# Reading a Binder Interface, One Edit at a Time: Designs Against a Phage Connector Protein

The target is a phage gp6-like head-tail connector protein from Gammaproteobacteria, and the sequence here may be only one domain of it. Connector proteins of this kind help join a phage's DNA-filled head to its tail.

Target sequence: MMLVTLEEAKHQCYVDHDFDDELITLYIKTASAAVARYIKRDDLTSENAPIEAKYATLAYVGKMYKDRDNDENQDYTHGMLPNFVTAILYPLREPTVQ

The binder is a small helical protein of 87 residues.

Starting design: SRKLAGSVFELVYAMMPGKGEEEAKAALKEVKKSGNKELYKLFKKIAKLRKKARKSGTRDAWWDFADKKNDLLEENIDLLRREAAAN

Predicted complex (target, then binder):
């Protein structure tokens, strides 16, 4: 699942080279899954994702890329999103089933 | 007054790092046209921070802009939600 393109993510990270293309692609997939899980939607694509979800994805990719050399846990699958990201996404969140 | 052409969050998105200067300027102009003075004050602050990052041109300056923009948006989230609902 990629809610944004590699080129969009490289622009967000201010990257003008190709060495990190595979890493950034992994970050896009990771962030996209985390955003989709947060708003409880499995039907998101790059074509139907609301702008808030695209913003959240790019913001999350930027944070992972900024921290890529930090030896602190790089496991972003825990669903830990930055505060602004969760604030912008919260109104989109589907109700929890029962 | 004129409603925003789309969600206020589309205008926020247009001002991210990596977006063009014309896109960012157009977003600020659209907010000014809306007549919402509080929203315009917020977007002017974002535009000022963005200009500092562009003038510096370093990746660290753009990261600092991204962080400060997110803090401003979080501090003003109720305003942004009201604008999104009114659109």
């Amino acid at each position: 699942m990629m809610l944004v393109t590699l080129e969009e993510a490289k622009h967000q990270c201010y990257v003008d080279h190709d060495f990190d293309d595979e890493l950034i692609t992994l970050y896009i997939k990771t962030a996209s899954a985390a955003v989709a899980r947060y708003i409880k939607r499995d039907d998101l694509t790059s074509e139907n994702a609301p702008i808030e979800a695209k913003y959240a994805t790019l913001a999350y990719v930027g944070k992972m890329y900024k921290d890529r050399d930090n030896d602190e846990n790089q496991d972003y699958t825990h669903g830990m999103l930055p505060n602004f990201v969760t604030a912008i996404l919260y109104p989109l969140r589907e109700p929890t089933v029962q | 007054s004129r409603k925003l052409a789309g969600s206020v969050f589309e205008l926020v998105y247009a001002m991210m790092p990596g977006k063009g200067e014309e896109e960012a300027k157009a977003a600020l102009k659209e907010v000014k046209k809306s007549g919402n003075k509080e929203l315009y004050k917020l977007f002017k602050k974002i535009a000022k921070l963005r200009k500092k990052a562009r003038k510096s041109g370093t990746r660290d300056a753009w990261w600092d802009f991204a962080d400060k923009k997110n803090d401003l948006l979080e501090e003003n989230i109720d305003l942004l939600r009201r604008e999104a609902a009114a659109n």

In the model, the starting design grips the target with its first and fourth helices, plus a loop after helix 1. On helix 1, Phe9 lies against the target's Glu52 and Ile88, while Tyr13 hydrogen-bonds to Glu8 and packs among Ile51, Lys54, Tyr55 and Leu58. On helix 4, Trp62 covers the target's Tyr14, Asp67 forms a salt bridge with Lys66, and Asn70 hydrogen-bonds to Tyr55 and rests on Phe84. Further along, Ile77 meets Ala87, and Arg81 reaches Ala87 and Pro91.

Everything here is computed, not measured: a structure prediction model supplies the poses, and its confidence in each variant's interface supplies the binding changes. Whether any of these designs binds in reality is unknown.

Each design changes the parent, meaning the best design so far. An edit is carried forward only if the prediction improves.

## 1. E10N

Q: Tell me whether E10N affects how the binder binds the target.

A: It doesn't appear to; predicted binding is about level, and the parent stays. Glu10, on helix 1, packs against the target's Ile51, and Asn10 does the same. Since the contact survives without the negative charge, that charge is probably not essential here.

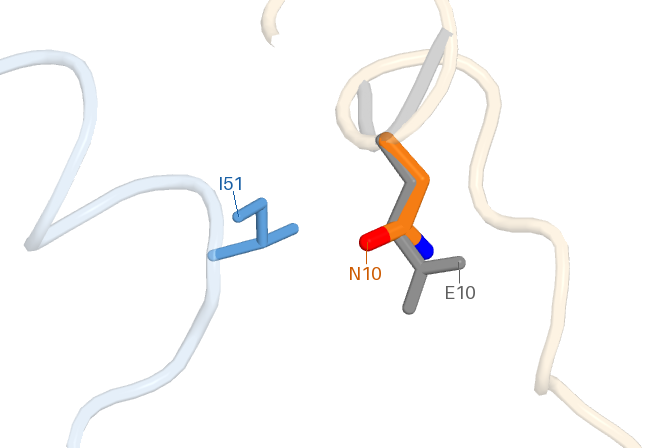
Close-up of E10N, with the old side chain gray, the new one orange and the target's Ile51 blue. Dashes in these pictures mark polar contacts in a single prediction; only those that persist from model to model count as bonds in the text.

## 2. E10K

Q: Would E10K disrupt binding to the target?

A: Yes, binding is predicted to weaken, so the edit is dropped. Glu10's packing on the target's Ile51 disappears, and the model cannot place Lys10 with confidence. Asparagine kept that contact without a charge, so the trouble may lie in lysine's positive charge or its longer chain.

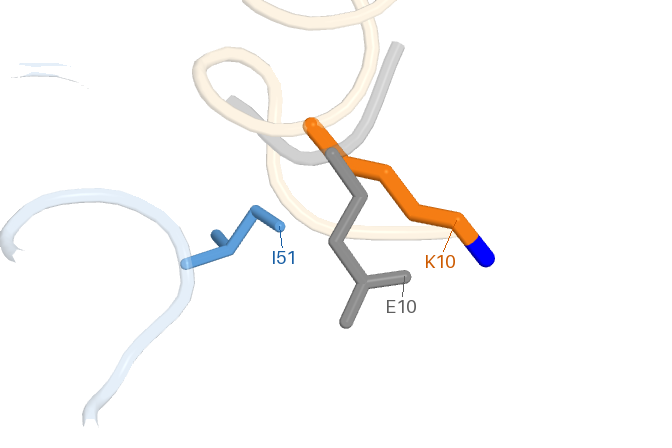
Close-up of E10K beside the target's Ile51.

## 3. K69F

Q: Would you expect K69F to destabilise the binder–target complex?

A: No, its stability likely stays the same, and the parent is unchanged. Lys69, on helix 4, only grazes the target's Tyr55, whereas Phe69 packs firmly against it. Elsewhere, the binder's Val12 loses its own contact with Tyr55. One aromatic contact may simply be replacing another, though small gains at Met16, Leu73 and Glu74 blur the picture.

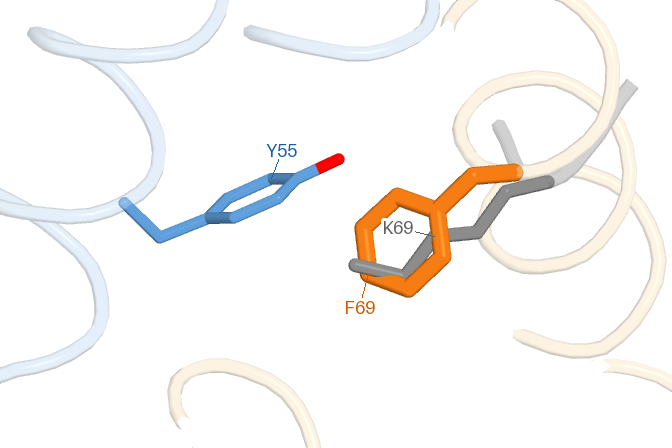
Close-up of K69F and the target's Tyr55.

## 4. I77L

Q: Does the I77L variant hold on to the target more tightly?

A: Seemingly not; its predicted grip stays similar, and the parent remains. Ile77 sits on helix 4 against the target's Ala87, and Leu77 keeps that contact. The two side chains are equally greasy and the same size, which probably explains the tie.

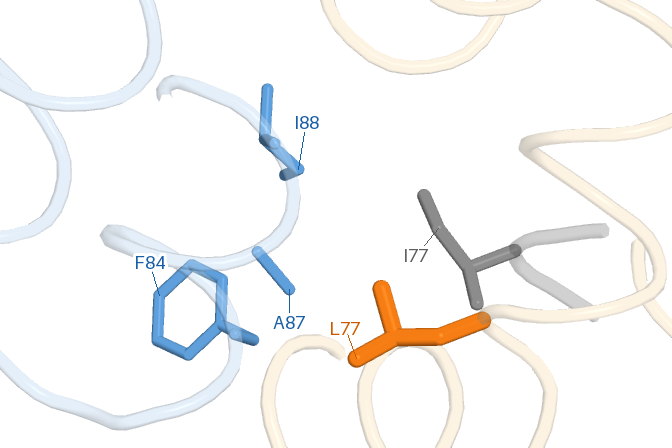
Close-up of I77L with the target's Phe84, Ala87 and Ile88.

## 5. R81L

Q: Should I expect R81L to leave binding to the target intact, or change it?

A: Leave it intact, by the model's estimate; the parent stands. Near the end of helix 4, Arg81's side chain hydrogen-bonds to the backbone of the target's Ala87 and packs on Pro91. Leu81 gives up the hydrogen bond but still packs on Pro91, so that bond seems to contribute little.

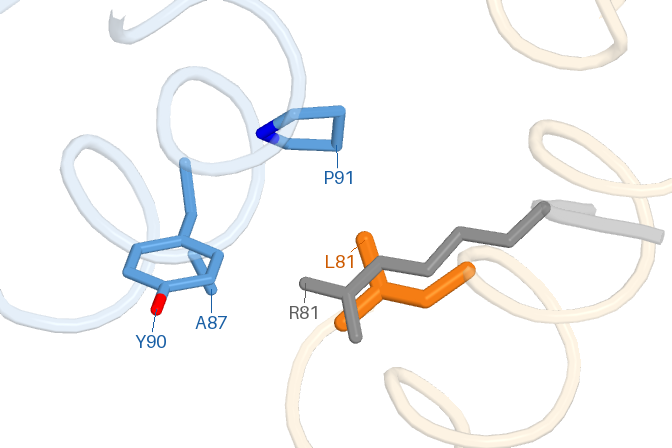
Close-up of R81L with the target's Ala87, Tyr90 and Pro91.

## 6. N70T

Q: True or false: the N70T variant would outperform the parent in binding the target.

A: False, it is predicted to underperform, and the edit is not kept. Asn70, on helix 4, hydrogen-bonds to the target's Tyr55 and packs on Phe84. With threonine, neither contact remains and the side chain's position is uncertain. Threonine is also polar, but it is shorter and may not reach as well.

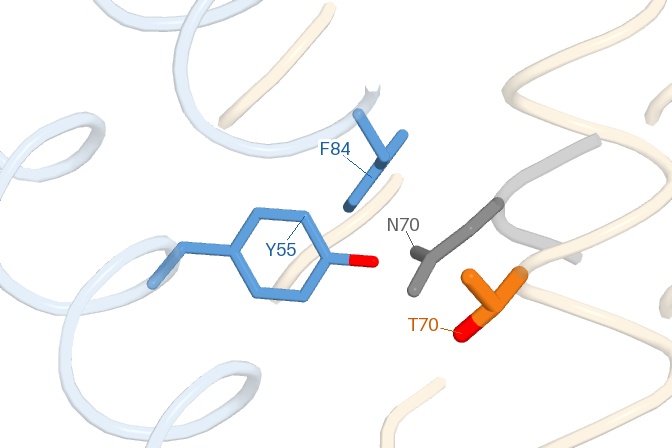
Close-up of N70T with the target's Tyr55 and Phe84.

## 7. M16I

Q: Tell me whether M16I affects how the binder binds the target.

A: It doesn't appear to; the computed result is about even, and the parent carries on. Met16, in the loop after helix 1, touches the target's Tyr55 and Leu58. Ile16 keeps Tyr55 and loses Leu58. Another greasy side chain apparently serves well enough here.

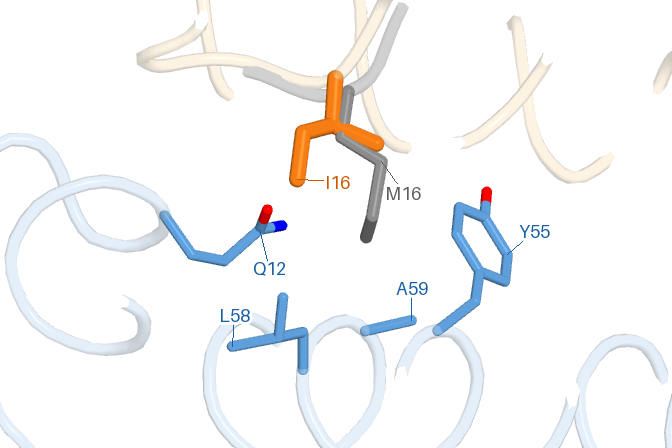
Close-up of M16I with the target's Gln12, Tyr55, Leu58 and Ala59.

## 8. R81N

Q: Would R81N disrupt binding to the target?

A: No, it is predicted to enhance binding, and this design becomes the new parent. Yet Arg81's hydrogen bond to the backbone of the target's Ala87 is gone, and Asn81 only brushes Ala87 and Pro91. Meanwhile, the binder's Glu74 picks up Asn83 and Phe84, and Met16 picks up Ala59. Those gains may help, but the contacts don't fully explain the improvement.

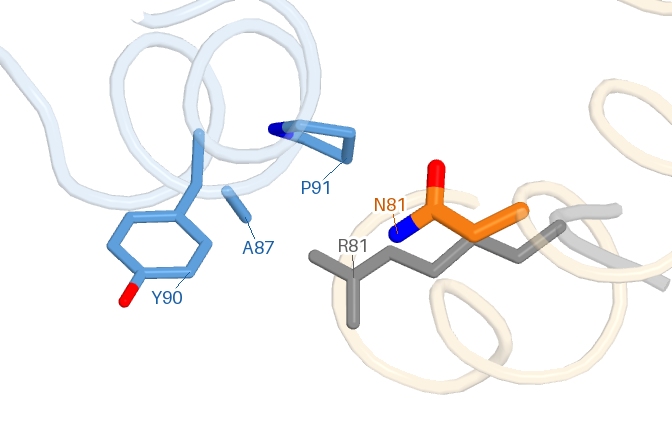
Close-up of R81N with the target's Ala87, Tyr90 and Pro91.

## 9. I77V

Q: Would you expect I77V to destabilise the binder–target complex?

A: Yes, the complex is likely destabilised, so the parent keeps its isoleucine. In this parent, Ile77 packs on both Ala87 and Ile88 of the target; Val77 holds only Ala87. Valine is just as greasy but smaller, so it probably fills the space less well. Met16's contact with Ala59 is lost too.

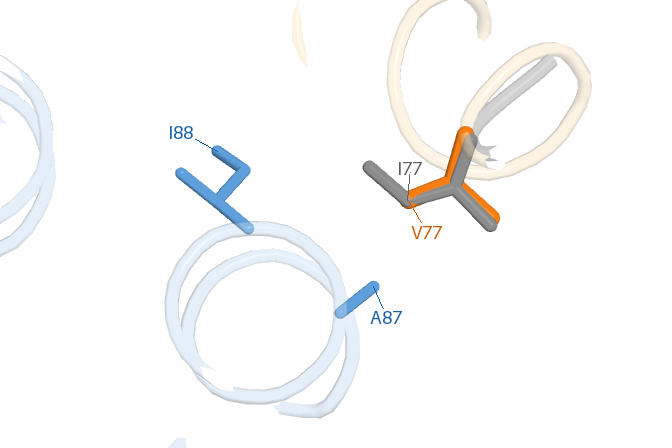
Close-up of I77V with the target's Ala87 and Ile88.

## 10. S56A

Q: Does the S56A variant hold on to the target more tightly?

A: Seemingly yes: binding is predicted to improve, and the edit joins R81N in the new parent. Residue 56, on helix 3, has no steady contact with the target before or after. Alanine generally favours helices more than serine does, so a steadier binder is one possible reason. Tyr13's hydrogen bond to Glu8 and one from Trp63's side chain to Cys13's backbone also appear, but the edit touches neither directly.

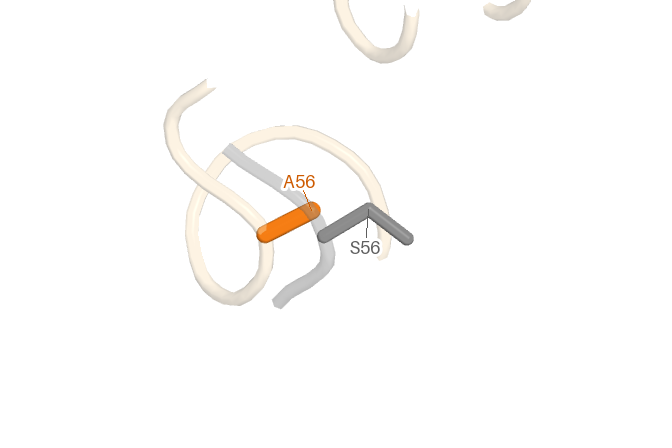
Close-up of S56A, with no target residue near enough to be drawn.

## 11. F9H

Q: Should I expect F9H to leave binding to the target intact, or change it?

A: Change it, for the worse and by a large margin, in the model's view; the parent stays. Phe9, on helix 1, packs on the target's Glu52 and Ile88. His9 keeps Glu52 and gains packing and a hydrogen bond at Tyr55, but loses Ile88. Histidine is aromatic yet more polar, so it is probably a poor partner for that greasy neighbour. Asn70's hydrogen bond to Tyr55 also vanishes.

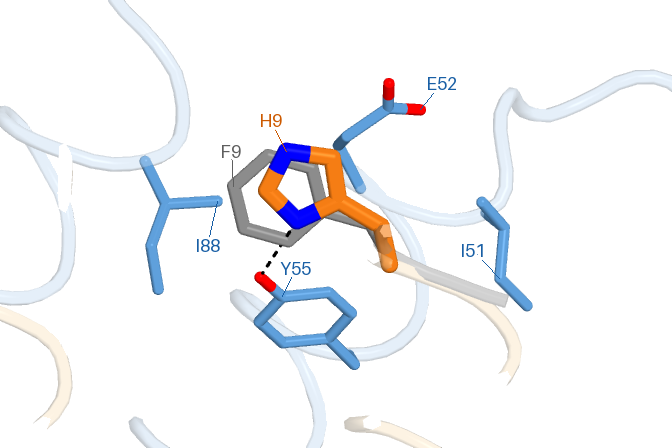
Close-up of F9H with the target's Ile51, Glu52, Tyr55 and Ile88.

## 12. Y13M

Q: True or false: the Y13M variant would outperform the parent in binding the target.

A: False, it is expected to underperform, and the tyrosine stays. Tyr13, on helix 1, hydrogen-bonds to the target's Glu8 and packs on Ile51, Lys54, Tyr55 and Leu58. Met13 keeps only Ile51 and Tyr55. Methionine is greasy but has no hydroxyl, so it cannot replace the hydrogen bond, which likely accounts for part of the loss.

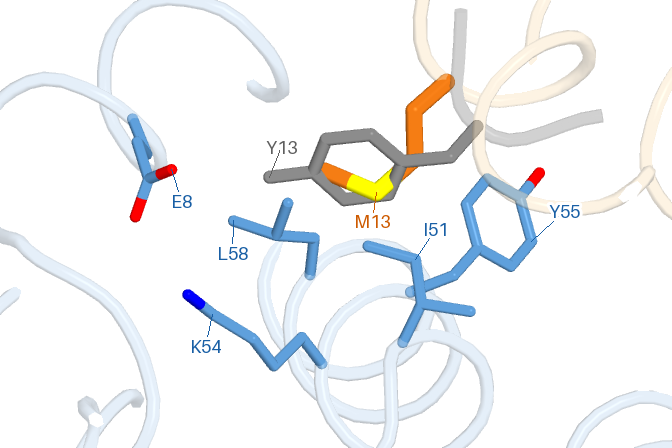
Close-up of Y13M with the target's Glu8, Ile51, Lys54, Tyr55 and Leu58.

## 13. W62S

Q: Tell me whether W62S affects how the binder binds the target.

A: It seems to: predicted binding weakens greatly, and the edit is rejected. Trp62, on helix 4, packs on the target's Tyr14. Ser62 still touches Tyr14, and the binder's Pro17 and Trp63 move onto it as well. That doesn't rescue the design, perhaps because serine is so much smaller than tryptophan and offers no aromatic surface.

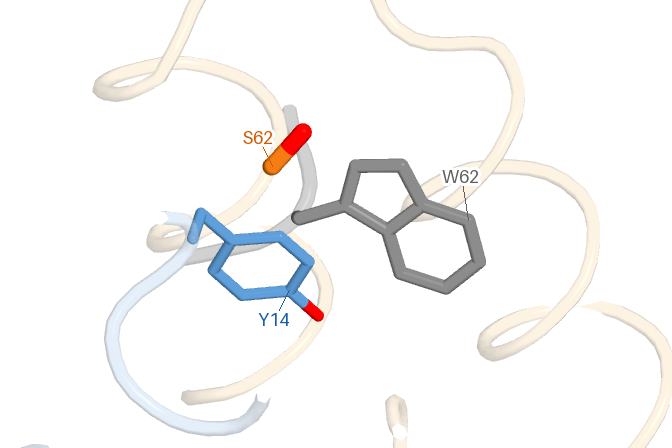
Close-up of W62S and the target's Tyr14.

## 14. R59K

Q: Would R59K disrupt binding to the target?

A: Yes, binding is predicted to weaken, so arginine remains in the parent. Arg59, on helix 4, packs on the target's Tyr14 with its positive charge close to that of Arg68. Lys59 still packs on Tyr14 and is no longer listed near Arg68. That ought to help, so the direct contacts don't explain the result. Trp63 does lose its hydrogen bond to Cys13's backbone, and Pro17 its contact with Gln12.

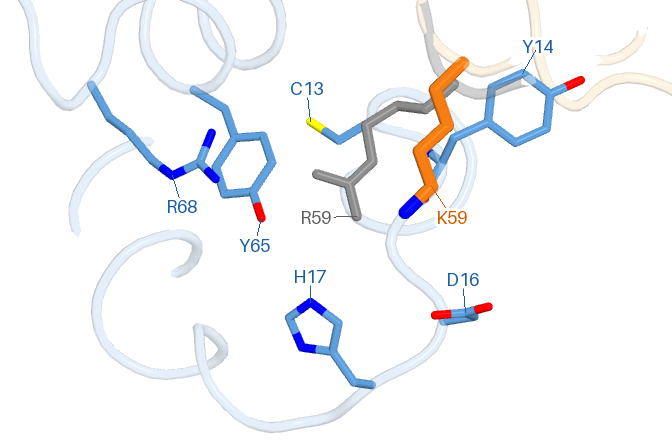
Close-up of R59K with the target's Cys13, Tyr14, Asp16, His17, Tyr65 and Arg68.

## 15. Y13S

Q: Would you expect Y13S to destabilise the binder–target complex?

A: Yes, the complex is likely destabilised, and severely; the parent is unchanged. Tyr13's hydrogen bond to the target's Glu8 and its broad packing all go, leaving Ser13 with a glancing touch on Tyr55. Serine has a hydroxyl too, but it is probably too small to fill the space.

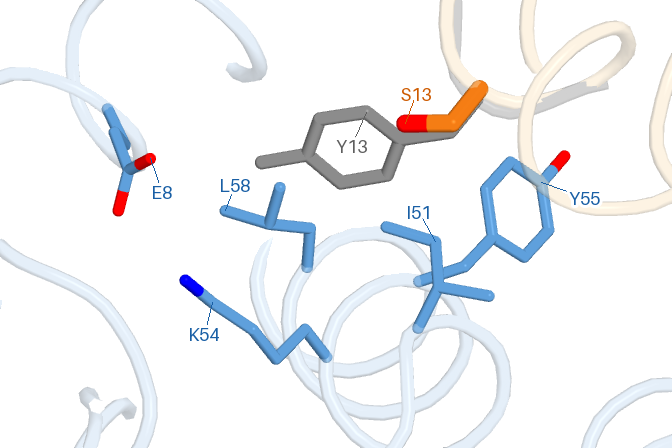
Close-up of Y13S with the target's Glu8, Ile51, Lys54, Tyr55 and Leu58.

## 16. K69M

Q: Does the K69M variant hold on to the target more tightly?

A: Seemingly yes: the model predicts better binding, and the edit is carried forward alongside R81N and S56A. On helix 4, Lys69 scarcely meets the target's Tyr55, while Met69 packs against it. A greasy, flexible side chain plausibly suits this aromatic surface better than a charged one. Phenylalanine made the same contact but only tied, in an earlier parent.

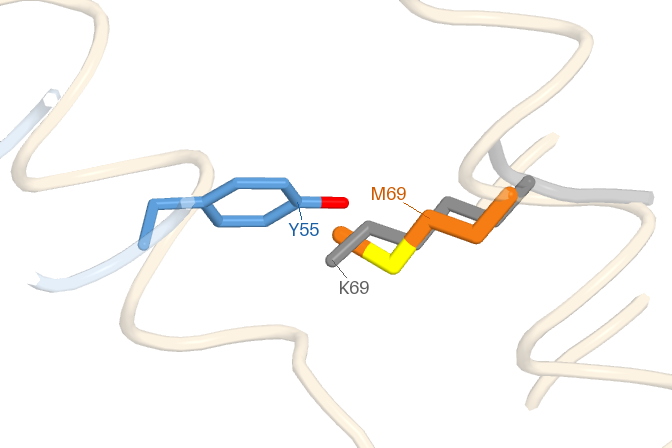
Close-up of K69M and the target's Tyr55.

## 17. Y13K

Q: Should I expect Y13K to leave binding to the target intact, or change it?

A: Change it, for the worse, and the predicted drop is large; the parent holds. All of Tyr13's contacts with the target disappear, from the hydrogen bond to Glu8 to the packing on Ile51, Lys54, Tyr55 and Leu58. Lys13 has no settled position. Its positive charge is probably unwelcome close to the target's Lys54.

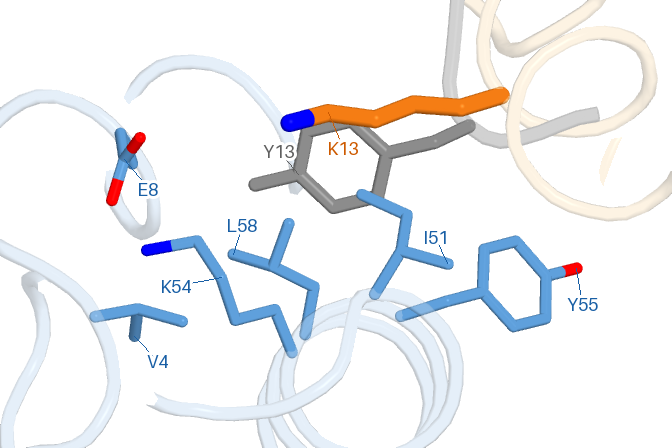
Close-up of Y13K with the target's Val4, Glu8, Ile51, Lys54, Tyr55 and Leu58.

## 18. A26E

Q: True or false: the A26E variant would outperform the parent in binding the target.

A: False, the two are predicted to tie, and the parent stays. Residue 26 lies on helix 2, where neither alanine nor glutamate makes steady contact with the target. A charge placed away from the interface probably has little to act on.

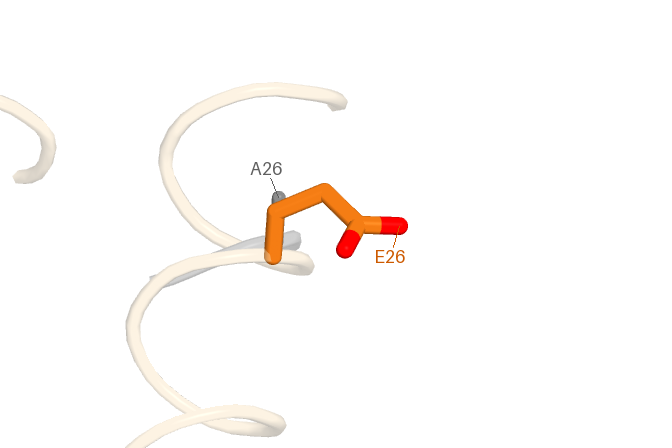
Close-up of A26E, with no target residue near enough to be drawn.

## 19. N70E

Q: Tell me whether N70E affects how the binder binds the target.

A: It seems to: predicted binding weakens sharply, and asparagine is kept. Glu70 still packs on the target's Phe84 and gains a salt bridge with Lys63, but Asn70's hydrogen bond to Tyr55 is lost. Met69 also comes away from Tyr55, and Glu74 from Asn83. The new salt bridge apparently doesn't make up for these losses.

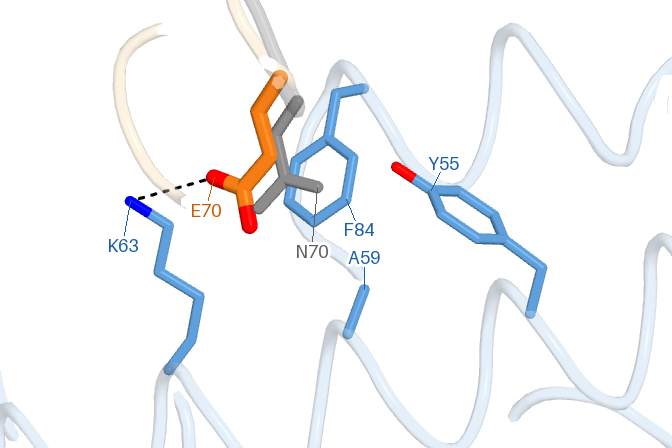
Close-up of N70E with the target's Tyr55, Ala59, Lys63 and Phe84.

## The best design

The overall best design is the starting sequence with R81N + S56A + K69M, and its binding is predicted to be far better than the start's.

Final design: SRKLAGSVFELVYAMMPGKGEEEAKAALKEVKKSGNKELYKLFKKIAKLRKKARKAGTRDAWWDFADKMNDLLEENIDLLNREAAAN

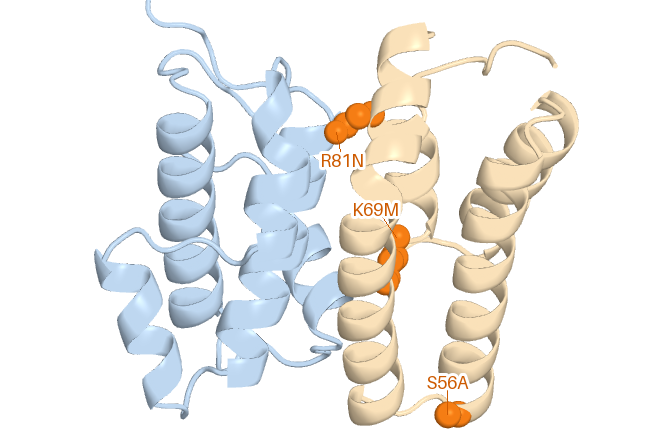
The whole final complex, with the target pale blue, the binder pale orange and the side chains that differ from the start shown as orange spheres.

## What this target wants from a binder

The predictions favor a greasy, aromatic grip from helix 1. Position 13 wants tyrosine, which combines a hydrogen bond to the target's Glu8 with wide packing. Methionine costs binding there, and serine or lysine costs far more. Position 9 favors phenylalanine over histidine, beside the target's Ile88. At position 10, glutamate and asparagine are interchangeable, but lysine is best avoided.

On helix 4, position 62 needs the bulk of tryptophan against Tyr14. Position 70 needs asparagine: threonine and glutamate both lose its hydrogen bond to Tyr55, and both are predicted to bind worse. Position 59 favors arginine over lysine, for reasons the contacts leave open. Position 77 wants a full-sized greasy side chain, with isoleucine and leucine level and valine weaker, although those two comparisons used different parents.

Some positions are more forgiving. Position 16 accepts methionine or isoleucine. Position 69 gains from methionine over Tyr55, while phenylalanine only matched lysine in an earlier parent. Position 81 doesn't need arginine: leucine ties and asparagine does better, without a clear reason. Away from the interface, A26E changes nothing while S56A helps, so distant positions can still matter.

The broad advice is to protect the aromatic and polar contacts around Tyr14, Tyr55 and Glu8, and to avoid shrinking the large side chains that meet them. A new salt bridge or hydrogen bond is no guarantee of a gain if an established contact is lost in exchange.